# Antibody Fv against the ribosomal processing cysteine protease Prp

Target, bacterial Prp: MITIDFRELTDNNFCLKIEGHSKSAIKGEDIVCAGVSALAQTLVSGCEAELNAEVSGKLESGLCDIKISANKENFEKLQAVCSVFKFGFRKLAEAYPKHIKLN

Starting Fv, numbered sequentially along each chain: VH: QVQLVESGGGVVQPGRSLRLSCAASGFTLSDYYMHWVRQAPGKGLEWVAIIRRYKDYKYYADSVKGRFTISRDNSKNTLHLQMNSLRAEDTAIYYCARQGGGFGSELFSNALAVWGQGTTVTVSS VL: QSVLTQPPSVSEAPRQRVTISCSGSSSNTGIDGINWYQQFPGKAPKLLIYYDDERASGVSDRFSGSKSGTSASLAISGLQSEDEAYYYCAAWDTGRRSYVFGGGTKLTVL

Co-folded model of the target and the binder:
Amino acid sequence: MITIDFRELTDNNFCLKIEGHSKSAIKGEDIVCAGVSALAQTLVSGCEAELNAEVSGKLESGLCDIKISANKENFEKLQAVCSVFKFGFRKLAEAYPKHIKLN
Amino acid sequence: QVQLVESGGGVVQPGRSLRLSCAASGFTLSDYYMHWVRQAPGKGLEWVAIIRRYKDYKYYADSVKGRFTISRDNSKNTLHLQMNSLRAEDTAIYYCARQGGGFGSELFSNALAVWGQGTTVTVSS
Amino acid sequence: QSVLTQPPSVSEAPRQRVTISCSGSSSNTGIDGINWYQQFPGKAPKLLIYYDDERASGVSDRFSGSKSGTSASLAISGLQSEDEAYYYCAAWDTGRRSYVFGGGTKLTVL
């Protein structure tokens, strides 16, 4: 079970926490993990590249616990991007309810 | 094999300029945050500058703002530090360092995991 | 001038445990993720610990990191003569948009 927690901490910060990378090498779970990873990495790297976002925290196999912030000039854009990616995480959780839980 | 090799150090008079280079091999330079860090003789480490990955956003230590420019030449996979209006206080060994992993690795670690061996800059009259 | 404060030196006998402290300033900045570097004289620094407590690849489990509030610690157990070096804490300071190093700690193995 992969658990995703994605929320705004303050007006300036967004937190993404993803835990529970597969404890088993089940084939179907590999595809689900790849989808979650692709969304998470695209969100973070895209915000860095396109919004000059500051990113801090840990991102490794089986754990993502990061904070994303942007300057005032880009804050509304960051909010929009995060809303789109939260939609993406929600749709993944709906498609794979046995593997993904969105909090 | 990942490697960073600095060059361009030397002895210069105050007020002069010097350009440092850092040749990167084993990885694509623009996929990583790159730093310059210096160490004056007998002193601790002092961060100098960062250039962010993908786009060339740059930040500098207050001690070098307006005088130093970090840049990279992606076609040559080389990082540079242009140092203008040099002062005696700029005398140090200059290291280039790679932050963290690229896309799909130890992403977003702010640790300096790969270092060159340094190049020495001496500013004296 | 450093946001991160370390003792200038520590010492301990072989096979014992030593702790090196790193204290952040409360004054104005978000220090996120403390990193620890080892430096031998005449050599480039080497990453030991990143983001408070994660060991870098190939680093002995005798090295461990921890953080509580604005204070971080590097612990070295089973001290060996080859651990004698300078140790630096460091972090990205989001508020200042700068990387900051502590002043460094010389470890002497008695």

Every structure and outcome here comes from computational prediction, and no binding was measured.

## Heavy-chain loops at the target helix

The first step is heavy Y33L+R53P+F103A+F108R. Heavy Y33 hydrogen-bonds to target E48, and heavy R53 forms a salt bridge with it. Heavy F103 lies against target Q41 and S45, and heavy F108 against target V44, E48, V55 and L59. Computed against the starting sequence, the change is strongly negative for binding. No reliable pose emerges. Losing both polar partners of E48 or putting a charge on a largely hydrophobic patch could each be responsible.

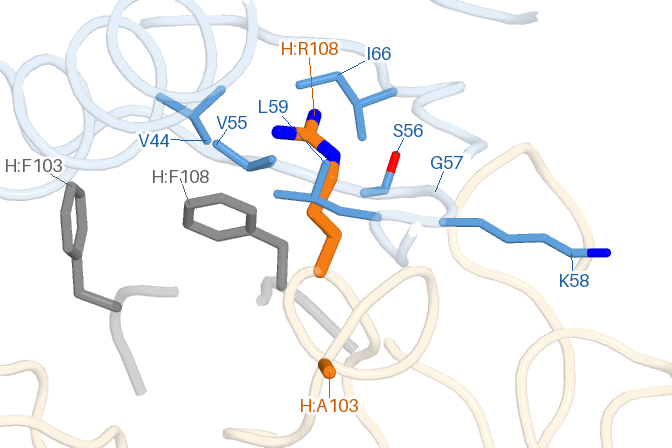
Heavy F108R and F103A overlaid on the parent pose near target V44, V55 and L59, with old side chains gray, new ones orange and target residues blue. Each close-up shows one of several predicted models, with close polar atoms joined by dashes; the discussion ignores those that don't recur across predictions.

Heavy Y33F+Y57F+F103I+G104D alters the partners of target E48 (Y33), N52 (Y57) and Q41 (F103 and the G104 backbone). With these mutations, the complex is predicted to form far less readily. Its geometry is uncertain, but phenylalanine lacks the hydroxyl that Y33 offers E48, and aspartate may not fit where glycine did.

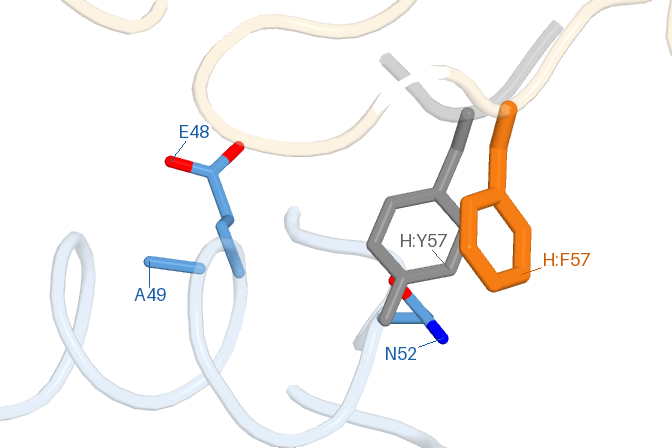
Heavy Y57F with target E48, A49 and N52.

Heavy Y33F+Y54H+Y57H+L107F replaces the tyrosines on target E48, S45/A49 and N52, plus a leucine grazing target L59. This variant should bind much less tightly than the parent sequence, and it cannot be placed with confidence. Y33F recurs, which casts suspicion on the missing hydroxyl without isolating it.

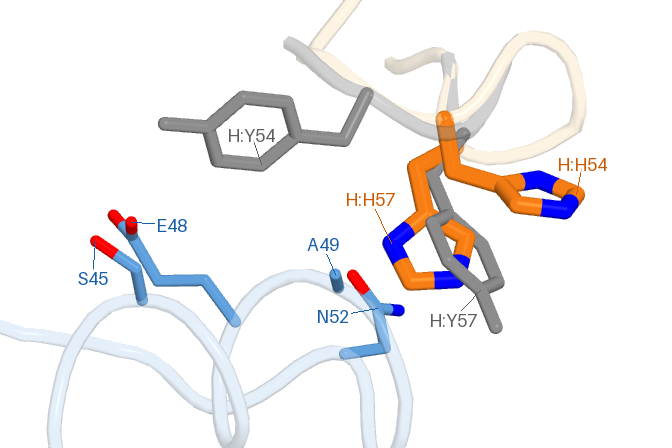
Heavy Y54H and Y57H overlaid on the parent pose beside target S45, E48, A49 and N52.

## Light CDR3 and the target strands

Light R97W replaces an arginine that only brushes target E54 and N71. Following this mutation, the Fv is predicted to bind more strongly, and it becomes the parent sequence. The tryptophan covers target E54, S69, A70 and N71, suggesting that this surface suits a broad ring better than a flexible charge. The pose shifts, giving heavy E106 a backbone hydrogen bond with target L59 and costing light W92 its hydrogen bond to target E54.

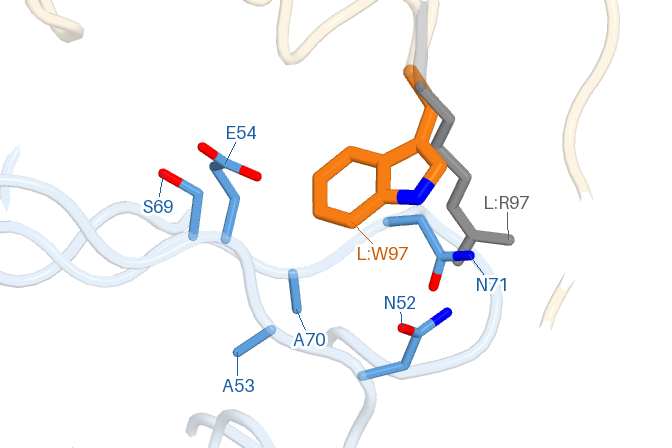
Light R97W near target E54, S69, A70 and N71, with the earlier binder overlaid on the variant's pose.

Next comes heavy R52K+G102D+F108G with light I31Y. Heavy R52 bonds to target N52, A53 and E54, while heavy G102 has no steady partner. Heavy F108 contacts target V44, V55, L59 and I66 and pairs its backbone with target G57. Light I31 touches target N13 and K67. The prediction is far worse than for the parent sequence. Without a dependable pose, the loss of the F108 ring is only a plausible cause.

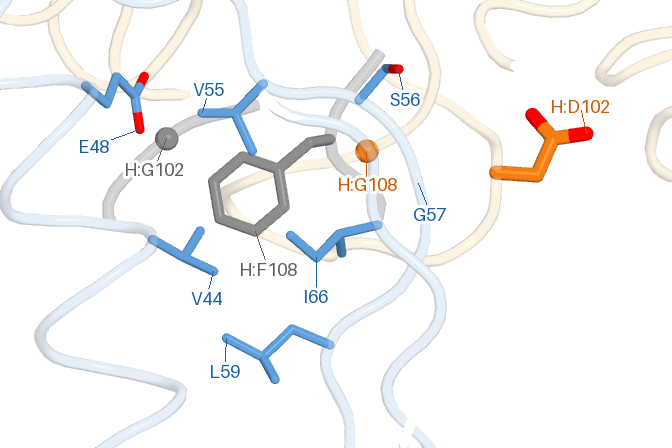
Heavy F108G and G102D with target V44, V55, L59 and I66.

Heavy R52K+F108G with light I31L+D32G revisits three of those sites and removes light D32's hydrogen bond to target S56. The computed effect is negative for binding. In a shifted pose, heavy K52 keeps target N52 and light L31 reaches target E54, S56 and K67. Both glycines hardly reach the target, so lost packing probably contributes.

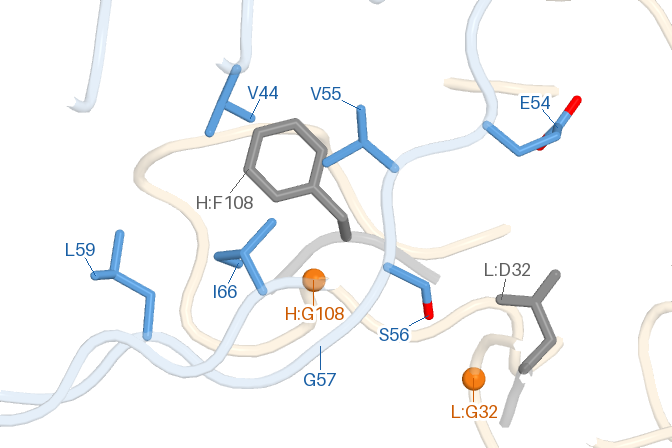
Heavy F108G and light D32G with target V44, V55, S56 and L59.

## Aromatic positions in heavy CDR2 and light CDR1

Heavy Y54G removes a ring resting on target E48 and A49. The complex is expected to form far less readily, and no trustworthy pose remains. This single mutation suggests that the helix needs side-chain cover here, although glycine may also loosen the loop.

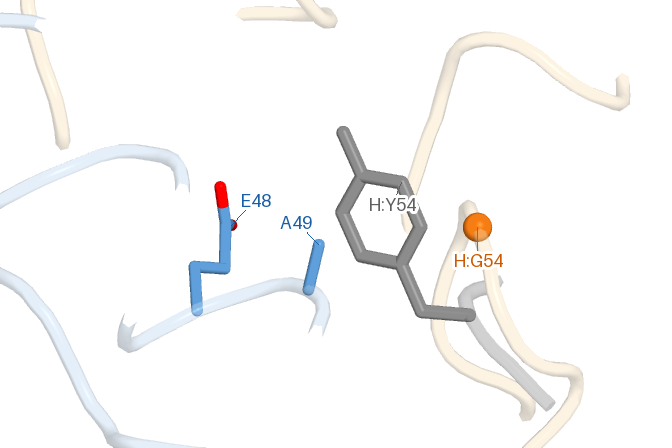
Heavy Y54G with target E48 and A49.

Heavy L107I with light I31Y+Y99L changes a leucine against target K58, the isoleucine at target N13 and K67, and a tyrosine with no steady contact. This variant should bind more tightly and is carried forward. Light Y31 spans target N13, S56, K67 and S69, hydrogen-bonding to S69 and the target E54 backbone. Heavy I107 stays on K58, and light L99 stays clear. A ring that both packs and bonds is the likeliest benefit, though it is not tested alone.

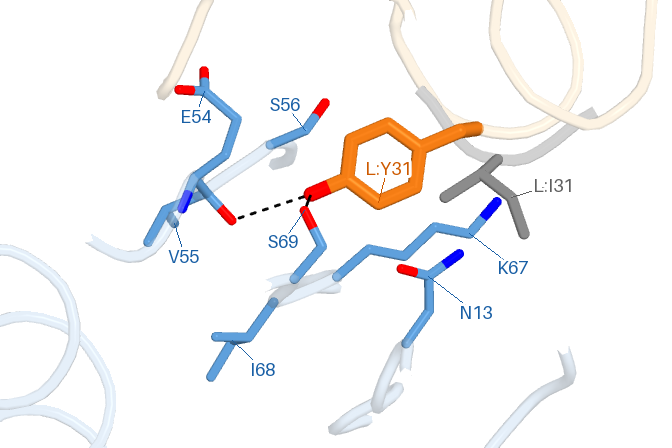
Light I31Y with target N13, E54, S56, K67 and S69.

## Heavy CDR2 and CDR3 along target N52 to L59

Heavy R52N+Y57S+N110Y with light T94S affects two partners of target N52 (R52 and Y57), the N110 hydrogen bond to target E54, and a faint T94 contact with target N13 and S69. Following these mutations, predicted binding is much weaker. The pose is unresolved, but the shorter CDR2 side chains may fall short of N52.

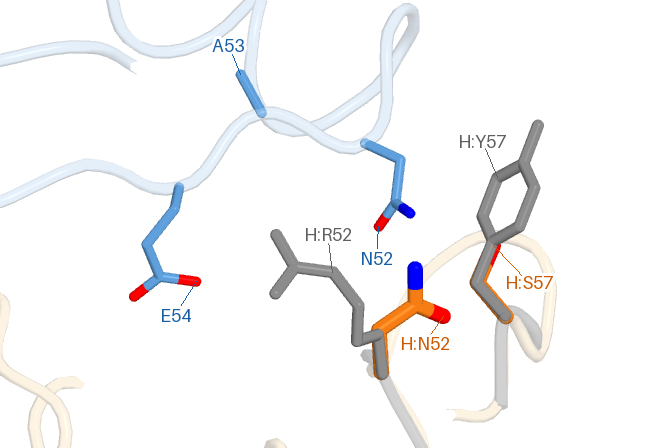
Heavy R52N and Y57S overlaid on the parent pose beside target N52, A53 and E54.

Heavy F108G alone strips the ring from target V44, V55, S56, G57, L59 and I66. The model rates it far worse than the parent sequence and settles on no clear pose. The phenylalanine appears to anchor CDR3 between the target's helix and strands.

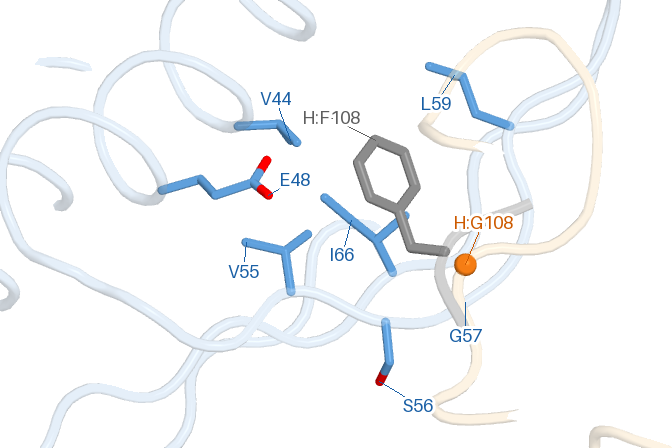
Heavy F108G with target V44, V55, G57, L59 and I66.

Heavy R52K+E106Y+F108G with light W97R changes that ring again, along with R52 at target N52 to E54, E106 at target L59 and W97 at target E54 and S69 to N71. The computed outcome is negative for binding. Light R97 forms a salt bridge with target E54, heavy Y106 moves to target K58, and heavy K52 holds only N52. The new bridge apparently cannot offset the losses, which include two large rings.

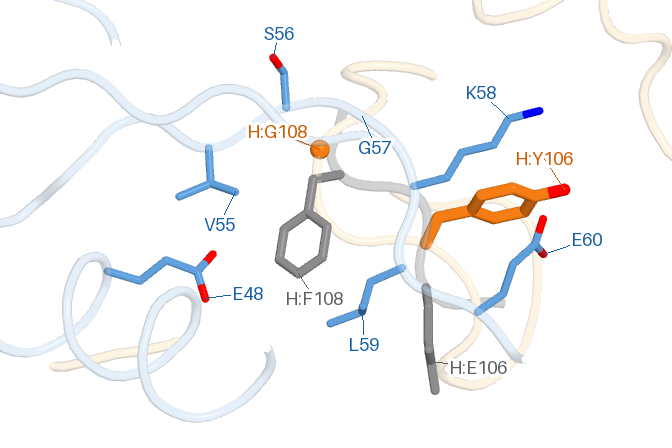
Heavy F108G and E106Y with target V55, G57, K58 and L59.

Heavy R52K alone tests the arginine that engages target N52, the A53 backbone and E54. With this mutation, the complex is predicted to form far less readily. Lysine retains the N52 hydrogen bond and E54 salt bridge but loses the A53 bond and the packing on N52. Light G30 and Y31 lose contacts too. In this setting, arginine's branched tip may steady the whole arrangement.

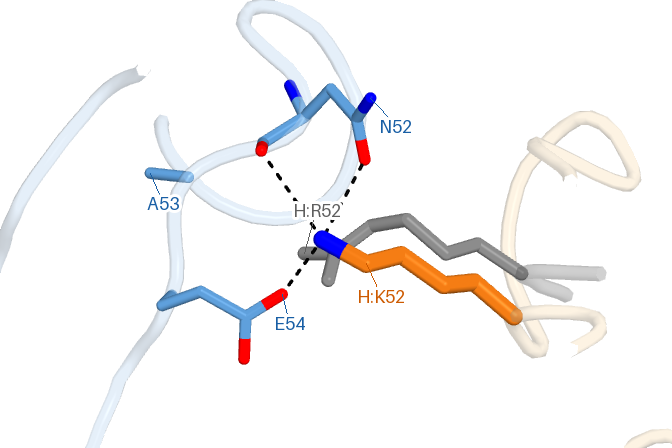
Heavy R52K with target N52, A53 and E54.

Heavy R52K+S105G+S109I adds mutations at two serines without steady contacts. This variant should bind much less tightly than the parent sequence. Heavy K52 keeps only its N52 hydrogen bond, while G105 and I109 merely skim target L59 and G57. Heavy E106 loses its backbone bond with target L59 and heavy F108 its packing there, suggesting a less well seated CDR3.

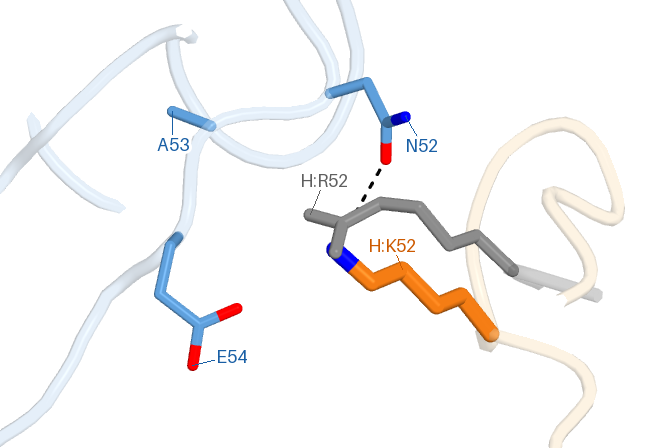
Heavy R52K, from the triple variant, with target N52, A53 and E54.

## Both chains around target S56 and G57

Heavy Y57G with light G33P+Y51D replaces the rings on target N52 and G57/K58, and a glycine just touching target S56. Following these mutations, modelled binding is weaker. Light P33 meets S56, but light D51 finds no steady partner, and heavy G57 and Y59 largely release N52. The lost aromatic contacts probably outweigh the gains.

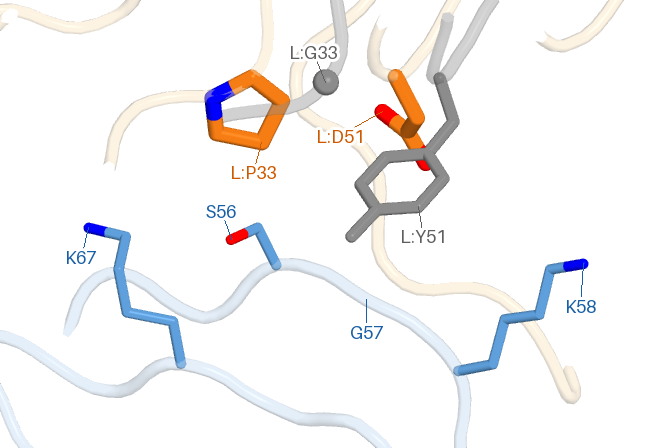
Light Y51D and G33P with target S56, G57, K58 and K67.

Heavy F103S+F108G with light Y31L+W97R removes four rings. Heavy F103 now has no steady contact, heavy F108 covers the target V44/V55 patch, and light Y31 and W97 both reach target S69. The prediction is worse than for the parent sequence. The pose shifts, light L31 disengages, and heavy G108 makes only glancing contact. Light R97 bonds to target N52 and E54, again apparently too little to replace the packing.

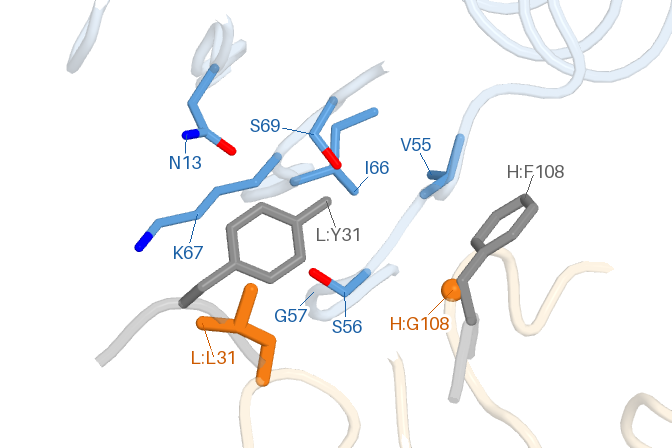
Heavy F108G and light Y31L with target N13, V55, I66 and S69.

Heavy R52K+S105G+E106K with light D32S changes R52 at target N52 to E54, the uninvolved S105, E106 at target L59, and D32's hydrogen bond to target S56. The computed effect is positive for binding, making this the parent sequence. Heavy K52 bonds to and packs against N52, heavy K106 preserves the L59 backbone pairing, and light G33 gains a backbone bond to S56. Removing two acids near target E54 and E60 may ease repulsion. Since R52K alone was harmful, the gain seems to depend on its companions, though the contacts do not fully explain it.

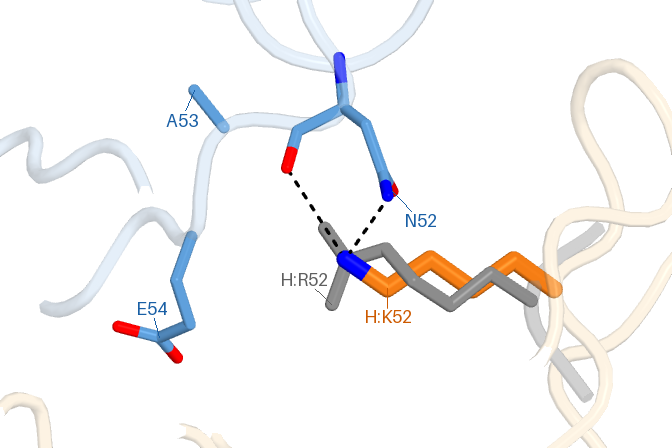
Heavy R52K, from the four-mutation variant, with target N52, A53 and E54.

Heavy F108G is tried in this background, where the ring contacts target V44, V55, S56 and G57. The complex is expected to form less readily. Glycine only grazes V55 and S56, the target L59 backbone pairing moves to heavy G105, and heavy Y33 loses its bond to target E48. The ring again seems to hold its neighbors in position.

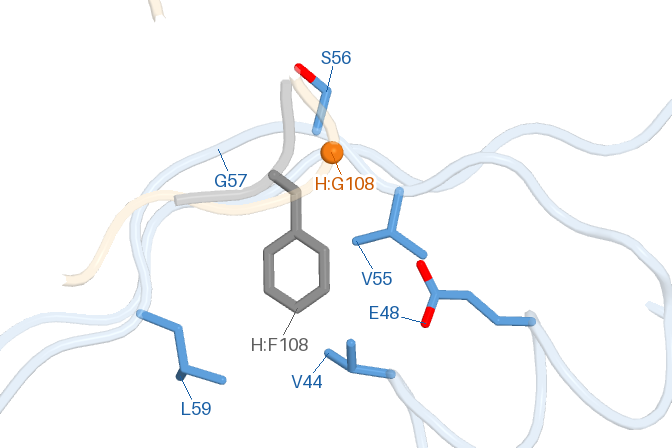
Heavy F108G with target V44, V55, S56 and G57.

Light T29I changes a residue with no steady target contact. The variant should bind about as well as the parent sequence, which is retained. Isoleucine also stays clear of the target, probably explaining the lack of effect.

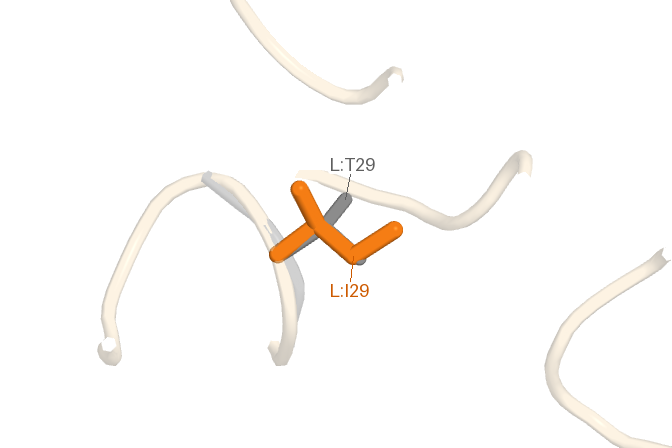
Light T29I, with no target residue close enough to draw.

## The assembled interface

The best design carries heavy R52K+S105G+E106K+L107I and light I31Y+D32S+R97W+Y99L. It is predicted to bind far better than the starting Fv, with a confidently modelled interface.

Final sequence: VH: QVQLVESGGGVVQPGRSLRLSCAASGFTLSDYYMHWVRQAPGKGLEWVAIIKRYKDYKYYADSVKGRFTISRDNSKNTLHLQMNSLRAEDTAIYYCARQGGGFGGKIFSNALAVWGQGTTVTVSS VL: QSVLTQPPSVSEAPRQRVTISCSGSSSNTGYSGINWYQQFPGKAPKLLIYYDDERASGVSDRFSGSKSGTSASLAISGLQSEDEAYYYCAAWDTGRWSLVFGGGTKLTVL

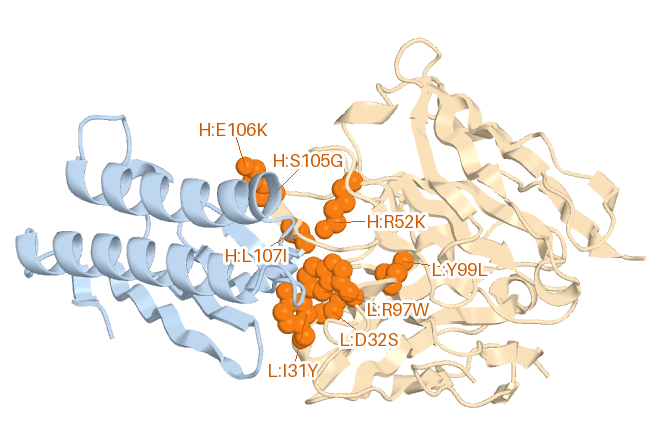
The final complex, with the target pale blue, the binder pale orange and side chains that differ from the start as orange spheres.

The predictions favor aromatic cover across this target: heavy F108 on target V44 and V55 to G57, heavy Y54 on target E48 and A49, and light W97 on target E54 and S69 to N71. Single mutations support all three. Light Y31 between target N13 and S69, and light Y51 on target G57 and K58, have support only from combinations.

The favored polar contacts are heavy Y33's hydroxyl at target E48, a long basic residue at heavy 52 with tyrosines at heavy 57 and 59 around target N52, and backbone pairing from heavy CDR3 to target G57 and L59. The predictions argue against shrinking the contacting rings, trading them for charges, or treating lysine and arginine at heavy 52 as interchangeable.